# Antibody Fv design against a DUF465 domain-containing protein

The target was a DUF465 domain-containing protein from an Acidobacteriota bacterium.

Target sequence: MELADPEIRNILLDESDEFLGLVRQHAGFECRLEELAKMPAPTEEEWIEEIQLKKHKLVLKDQMATLIRDYRREKLAVTH

Starting design: VH: EVKLVESGGDLVKPGGSLKLSCAASGFTFSKDTMSWVRQTPDKRLEWVATISKTGNEKYYPDSVKGRFTISRDNAKNTLYLQIDSLKSEDTAIYFCARDKLDDPNGYWGQGTSVTVSS VL: DIVMTQSPATLSVTPGDRVSLSCRASQTISILVHWYQQKSHESPRLLIKFASTSLSGIPSRFSGSGSGSDFTLSINSVEPEDVGVYYCQNVFTDFLTFGGGTKLEIK

Structure prediction before any mutation:
Amino acid sequence: MELADPEIRNILLDESDEFLGLVRQHAGFECRLEELAKMPAPTEEEWIEEIQLKKHKLVLKDQMATLIRDYRREKLAVTH
Amino acid sequence: EVKLVESGGDLVKPGGSLKLSCAASGFTFSKDTMSWVRQTPDKRLEWVATISKTGNEKYYPDSVKGRFTISRDNAKNTLYLQIDSLKSEDTAIYFCARDKLDDPNGYWGQGTSVTVSS
Amino acid sequence: DIVMTQSPATLSVTPGDRVSLSCRASQTISILVHWYQQKSHESPRLLIKFASTSLSGIPSRFSGSGSGSDFTLSINSVEPEDVGVYYCQNVFTDFLTFGGGTKLEIK
Repeated sequence: MELADPEIRNILLDESDEFLGLVRQHAGFECRLEELAKMPAPTEEEWIEEIQLKKHKLVLKDQMATLIRDYRREKLAVTH
Repeated sequence: EVKLVESGGDLVKPGGSLKLSCAASGFTFSKDTMSWVRQTPDKRLEWVATISKTGNEKYYPDSVKGRFTISRDNAKNTLYLQIDSLKSEDTAIYFCARDKLDDPNGYWGQGTSVTVSS
Repeated sequence: DIVMTQSPATLSVTPGDRVSLSCRASQTISILVHWYQQKSHESPRLLIKFASTSLSGIPSRFSGSGSGSDFTLSINSVEPEDVGVYYCQNVFTDFLTFGGGTKLEIK
């Protein structure tokens, strides 16, 4: 039976320093984005930072998805 | 079966020192990050130290930093906590804990009691 | 340091009630939170890891939810054996701070 993505995520959180690092980086960007959203009059540099952080979050999400897919593929290859 | 057995707790005077030990079995000790957690008399849980798999990285909260030293001997499957300059607020039951959480019954030992009293 | 705030401090219930225990982190920590149960005269026992993953052997009435900074432990139908103290633990950093606990008791 094939493992669901949340199950593989939890395995990788336990077993992969790389995956844990990606999750921590993503949460760090969320924290900075929350700070930026609270600013009543952000500078141009702060608006550019917000856009860049949103783009980097997407990259981190894609990297995490890739690790989940690679893990699933690796487990299927072992069972075949 | 995962098993963690703490020892070395005692009644000591303020300013004294103790070395706590934790004997581990039932898992590959050298592959787990290990921690010490204490429970104070008011039932609060307080993390007091973490050590990496190899022993190269050690982490402490400010409340114990400089007084507590975590160490491990992977050849003996043993975790240690050196507790110096003991204060009354260090009175607690001390548990060792493993980072890898795959068995609800084997995370923590039964604890060893440290009492700091004049 | 990440502060974990649990509420309520004490929860008095009747068997069969559905209850929810709250844990709030001082910053966003994704799903990196664990929940423990401690019964009288016992060591703490891990119930839920990574916000929502139940360990083998844990009764199905226990479940966890949340992501970011707000987390909930739910007991679908409380049984008398569930009396004890419940703790959340931050595992986002190597500074593994605990919440102050919620005491569950039967009226």

All structures and outcomes here were predicted by a model, and none was measured experimentally.

## The light-chain loops

Step 1 tried L:Phe50Val + L:Phe92Trp, a predicted regression from the parent, the best design so far. (H: and L: mark the binder's heavy and light chains, each numbered sequentially; target residues have no prefix.) Neither the start nor this CDR-L2 and CDR-L3 variant could be placed reliably on the target, so contacts offered no explanation.

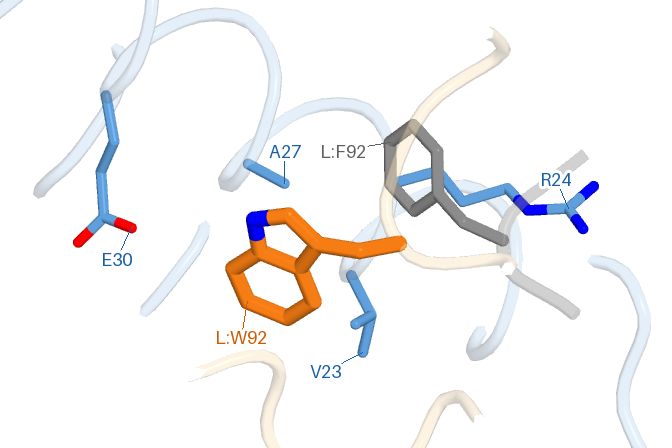
L:Phe92Trp, with the old side chain gray, the new one orange, and target Val23, Arg24, Ala27 and Glu30 blue. Each close-up shows one of several predicted models, with close polar atoms joined by dashes; some don't hold up in repeat predictions, and the text doesn't count them.

In step 2, L:Val91Pro + L:Thr93Ser in CDR-L3 appeared to disfavor modelled binding. The pose remained uncertain, and the start stayed as the parent.

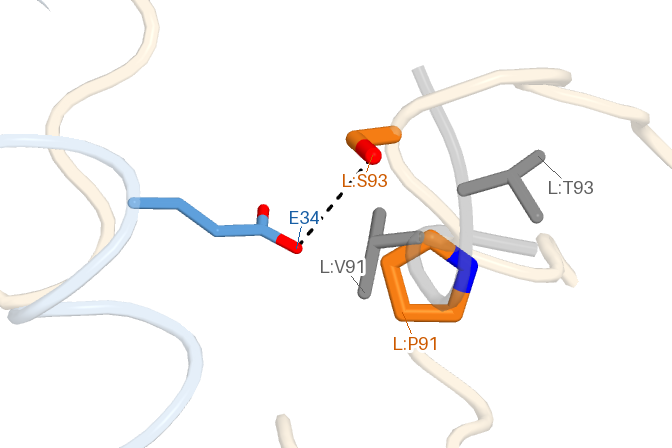
L:Val91Pro + L:Thr93Ser near Glu34, with the old binder laid onto the new pose.

In step 3, L:Phe92Glu + L:Thr93Trp lowered predicted binding. The pair put a charge and a bulky ring into CDR-L3, again without a dependable pose to interpret.

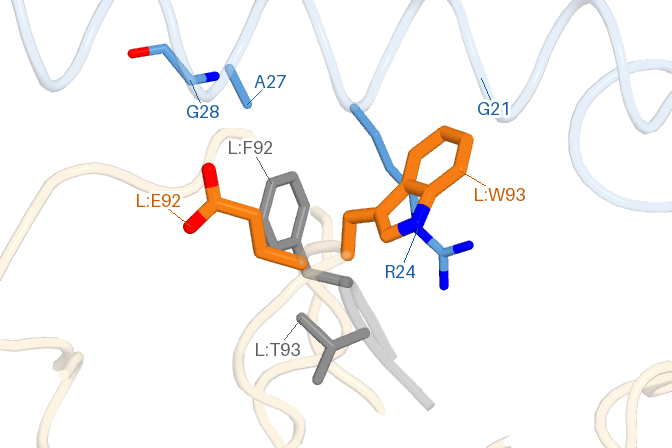
L:Phe92Glu + L:Thr93Trp beside Gly21, Arg24, Ala27 and Gly28.

Following L:Val91Phe in step 4, the binder was expected to bind more tightly, and it became the parent. A credible pose emerged, with L:Phe91 against Leu20 and its backbone hydrogen-bonded to Arg24. The ring probably reached hydrophobic surface that valine was too short to cover.

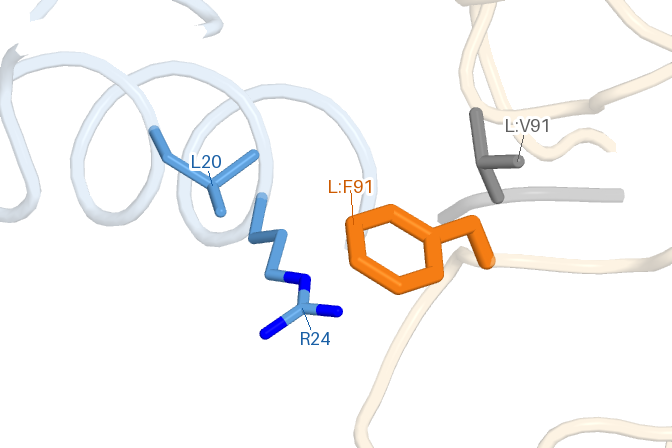
L:Val91Phe beside Leu20 and Arg24.

## CDR-L1 and CDR-L2 near Ala27 and Asn10

With L:Ile29Thr + L:Thr53Leu in step 5, the design was predicted to rank below the parent. Previously, L:Ile29 had grazed Ala27, while L:Thr53 had rested against Asn10 and hydrogen-bonded to it. The variant had no reliable pose, and neither mutation could be blamed separately.

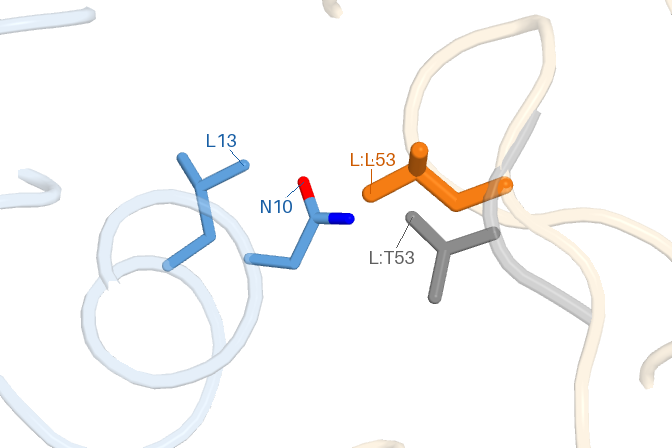
L:Thr53Leu near Asn10 and Leu13.

Step 6, L:Ile29Leu + L:Thr53Ile, was a computed improvement, and both mutations were kept. L:Leu29 still only brushed Ala27, and L:Ile53 lay against Asn10 without threonine's hydrogen bond. That bond therefore seemed dispensable, although the contacts did not explain the gain.

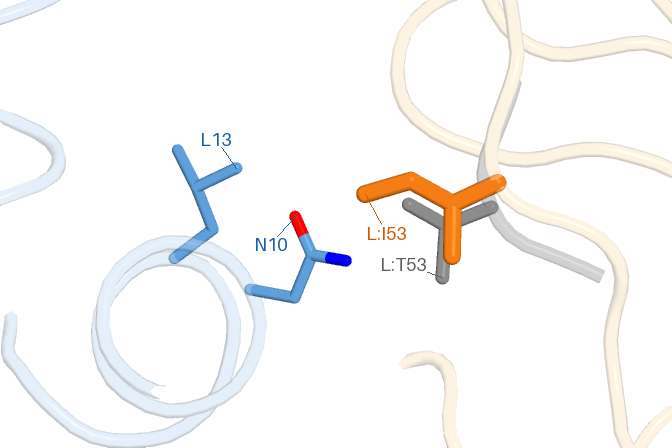
L:Thr53Ile near Asn10 and Leu13.

## The heavy-chain loops and the light-chain contact surface

Taken together, H:Lys53Leu + L:Asp94Glu in step 7 appeared to disfavor binding in the model. Two salt bridges, from H:Lys53 in CDR-H2 to Asp17 and from L:Asp94 to Arg24, dwindled to marginal contacts. Leucine removed the charge, whereas glutamate kept its charge but perhaps held it too far out.

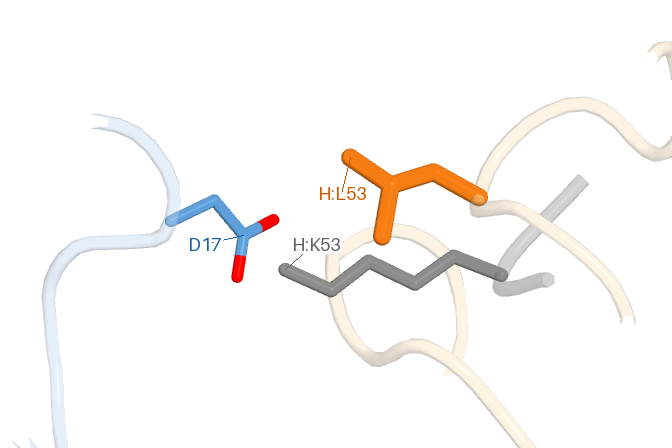
H:Lys53Leu beside Asp17.

In step 8, H:Asp32Tyr + L:Phe92Leu reduced predicted binding. Neither residue at H:32, in CDR-H1, engaged the target consistently. L:Phe92 had covered Ala27 and Gly28 and bonded to Arg24 through its backbone, but leucine kept only Ala27. The L:Ser30 contact with Ala27 and the L:Thr93 backbone bond to Arg24 also disappeared, suggesting that the ring helped seat the loops.

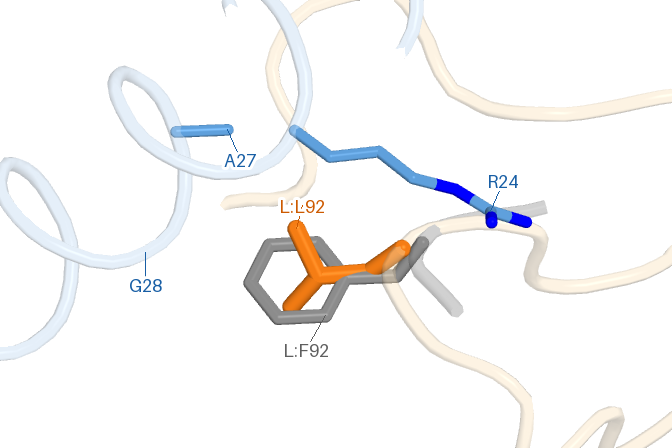
L:Phe92Leu beside Arg24, Ala27 and Gly28.

After H:Lys100Tyr + L:Phe50Gly in step 9, the binder was expected to bind far less tightly. H:Lys100 in CDR-H3 had only skimmed Asp14, whereas L:Phe50 had covered Leu13 and Leu20. The pose became uncertain, plausibly because glycine left those leucines uncovered, though the tyrosine may have contributed.

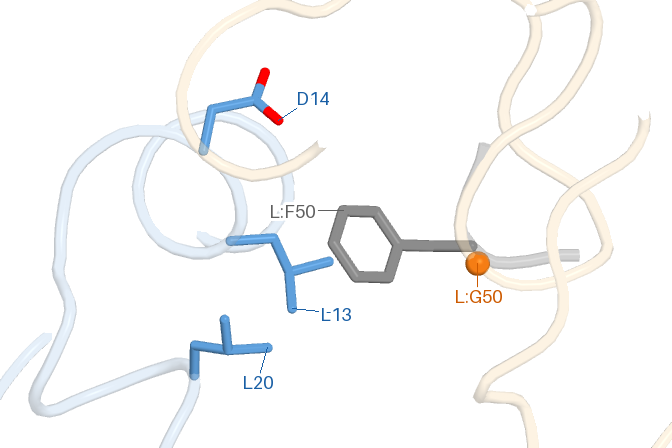
L:Phe50Gly near Leu13, Asp14 and Leu20, with the variant laid onto the earlier design's pose.

With H:Leu101Val + L:Ile53Leu in step 10, predicted binding ranked about level with the parent, which was retained. H:101 still grazed Asp14, and L:53 still met Asn10. Leucine thus seemed acceptable at L:53, casting suspicion on L:Ile29Thr in step 5.

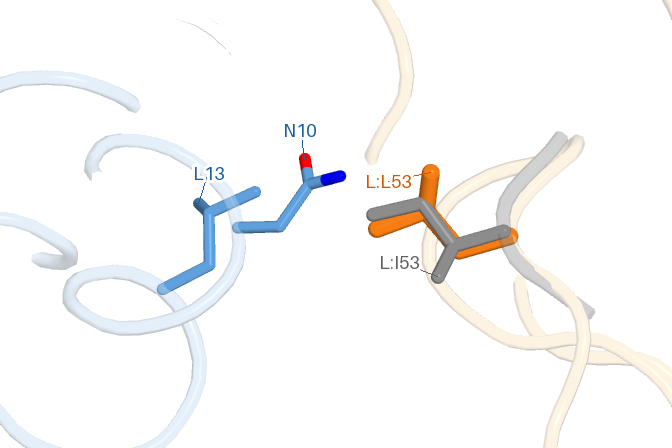
L:Ile53Leu near Asn10 and Leu13.

Step 11, H:Lys100Arg + L:Leu29Trp, was a large predicted regression. The old residues had made only glancing contacts with Asp14 and Ala27, respectively, yet the variant could not be placed with confidence. Tryptophan may have been too bulky for CDR-L1, but its effect was not isolated.

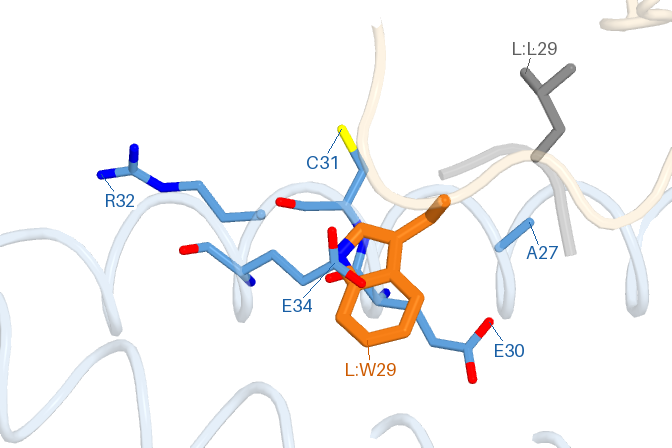
L:Leu29Trp near Ala27, Glu30, Cys31 and Glu34, with the variant laid onto the earlier design's pose.

Taken on its own, H:Asp102Ser in step 12 appeared roughly neutral for modelled binding and was not kept. Neither side chain at this CDR-H3 position made lasting contact with the target.

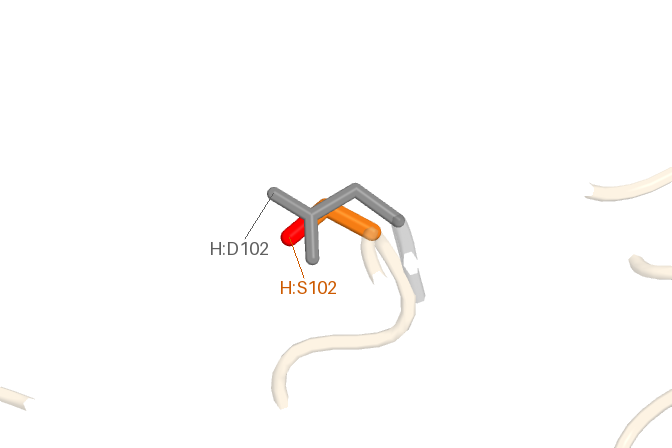
H:Asp102Ser, with no target residue close enough to draw.

In step 13, L:Ile31Val + L:Phe50Leu sharply lowered predicted binding. L:Ile31 had lightly touched Arg9, Leu13 and Val23, while L:Phe50 lay over Leu13 and Leu20. Both replacements were hydrophobic but smaller, and no reliable pose remained, suggesting that this patch needed bulk as well as nonpolar character.

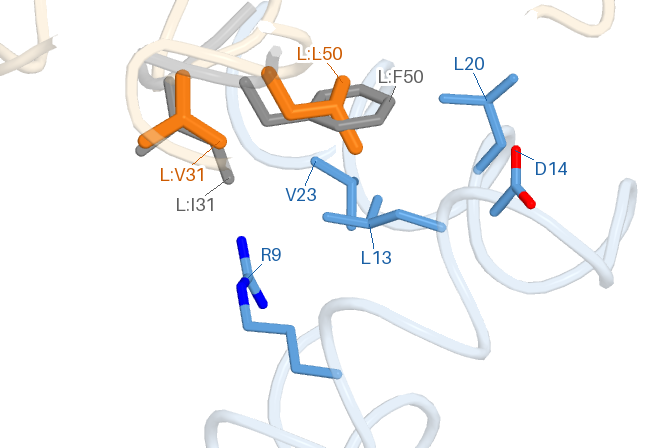
L:Ile31Val + L:Phe50Leu near Arg9, Leu13, Asp14, Leu20 and Val23.

Following L:Ile31Phe + L:Phe91Gly in step 14, weaker binding was expected. L:Phe31 settled against Leu13 and Val23, while L:Gly91 kept the backbone bond to Arg24 but lost the packing against Leu20 and Arg24. The new ring apparently could not compensate for the one removed.

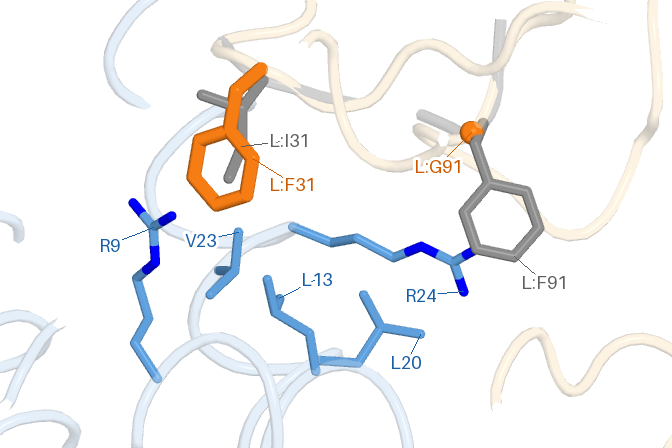
L:Ile31Phe + L:Phe91Gly near Leu13, Leu20, Val23 and Arg24.

## Around Asp17, Leu20 and Arg24

With H:Asp99Arg + L:Ser30Gly in step 15, the design ranked above the parent in predicted binding and replaced it. H:Asp99 in CDR-H3 had made no stable contact, whereas arginine formed a salt bridge with Asp17 and lay against Leu20, despite nearing the positive Arg24. Glycine loosened the L:30 contact with Ala27. Arginine seemed the likelier source of the gain, but was not tested alone.

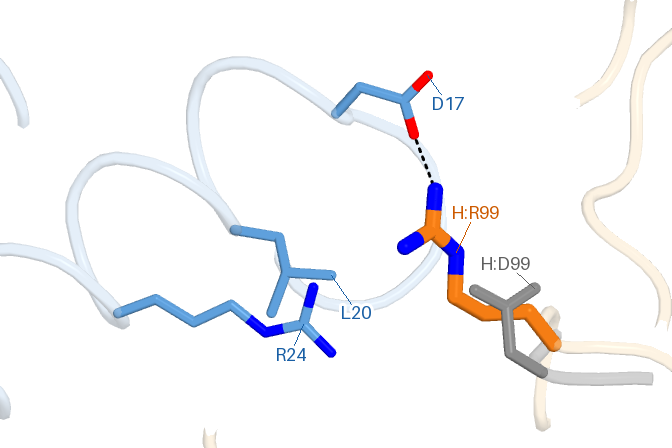
H:Asp99Arg beside Asp17, Leu20 and Arg24.

Step 16, L:Phe91Pro, was a large computed regression. The backbone bond to Arg24 survived and H:Asp102 gained contact with Asp14, but L:91 no longer reached Leu20. As with valine and glycine, the missing aromatic ring was a likely cause; proline may also have constrained the loop.

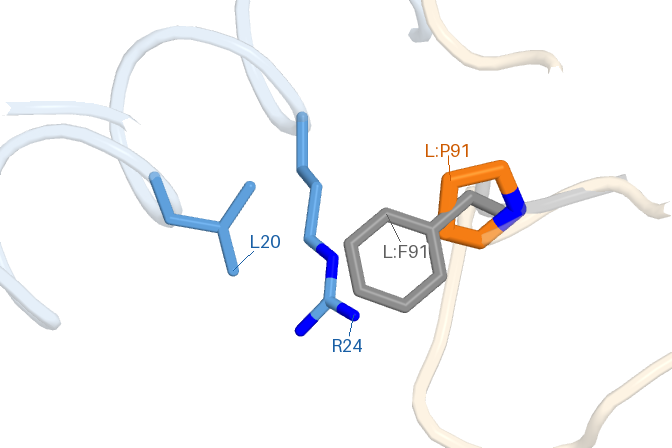
L:Phe91Pro beside Leu20 and Arg24.

By itself, H:Asp103Ser in step 17 appeared to leave predicted binding about unchanged, so the parent stood. This CDR-H3 position had no persistent target contact before or after.

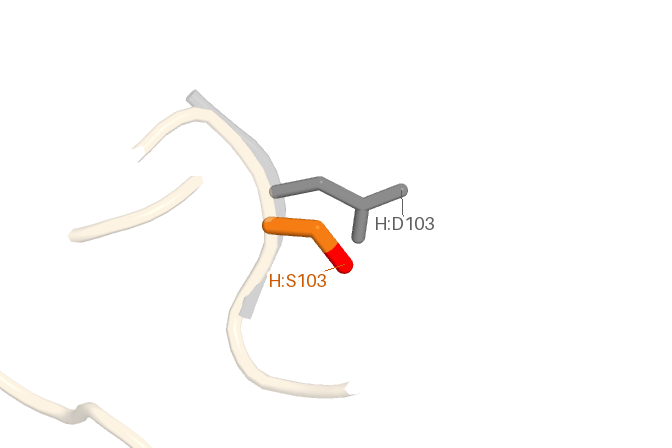
H:Asp103Ser, with no target residue near enough to show.

In step 18, L:Ile53Gln + L:Asp94Tyr greatly lowered predicted binding. Glutamine stayed against Asn10 and added a hydrogen bond, while H:Arg99 gained bonds to the Leu13 and Asp14 backbones and no longer sat close to Arg24. Tyrosine, however, only brushed Arg24, where L:Asp94 had formed a salt bridge. That loss probably outweighed the gains, consistent with step 7.

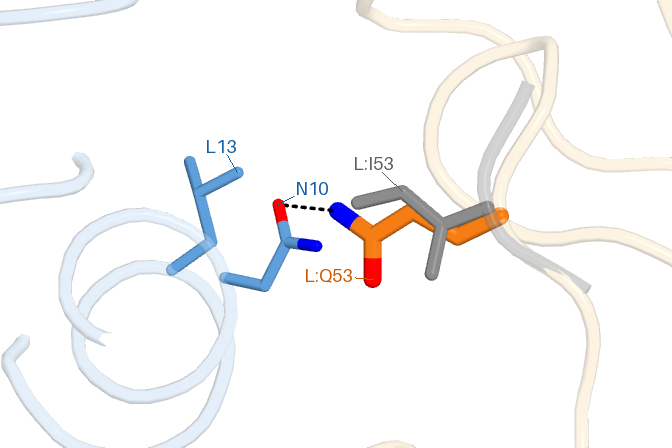
L:Ile53Gln near Asn10 and Leu13.

## The whole interface

The best design came from step 15 and carried H:Asp99Arg + L:Ile29Leu + L:Ser30Gly + L:Thr53Ile + L:Val91Phe. Its predicted binding ranked far above the start, and its interface was modelled with moderate confidence.

Final design: VH: EVKLVESGGDLVKPGGSLKLSCAASGFTFSKDTMSWVRQTPDKRLEWVATISKTGNEKYYPDSVKGRFTISRDNAKNTLYLQIDSLKSEDTAIYFCARRKLDDPNGYWGQGTSVTVSS VL: DIVMTQSPATLSVTPGDRVSLSCRASQTLGILVHWYQQKSHESPRLLIKFASISLSGIPSRFSGSGSGSDFTLSINSVEPEDVGVYYCQNFFTDFLTFGGGTKLEIK

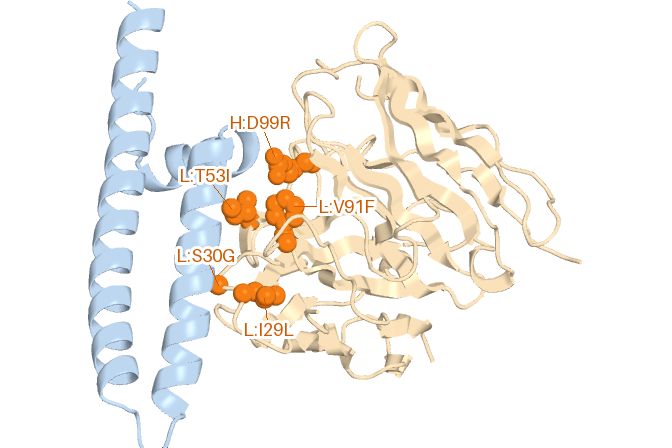
The final complex, with the target pale blue, the binder pale orange and side chains that differ from the start as orange spheres.

The predictions favored aromatic rings against the target's helical surface: L:Phe91 on Leu20, L:Phe50 on Leu13 and Leu20, and L:Phe92 over Ala27 and Gly28. Of these, only L:Phe91 was supported by single mutations. At the edges, isoleucine or leucine suited L:53 beside Asn10, while the unmutated L:Gln27, L:Thr28 and L:Leu32 added packing between Val23 and Glu34.

They also favored complementary charges. H:Lys53 and H:Arg99 paired with Asp17, and framework residue L:Lys49 with Asp14. The short, acidic L:Asp94 paired with Arg24, which was also held by the backbone of L:91 to L:93.

The changes to avoid, judged mostly from paired mutations, were shrinking the three rings, breaking the salt bridges, and putting a polar or very bulky residue at L:29. Swapping aspartate for serine at H:102 or H:103 brought no predicted benefit.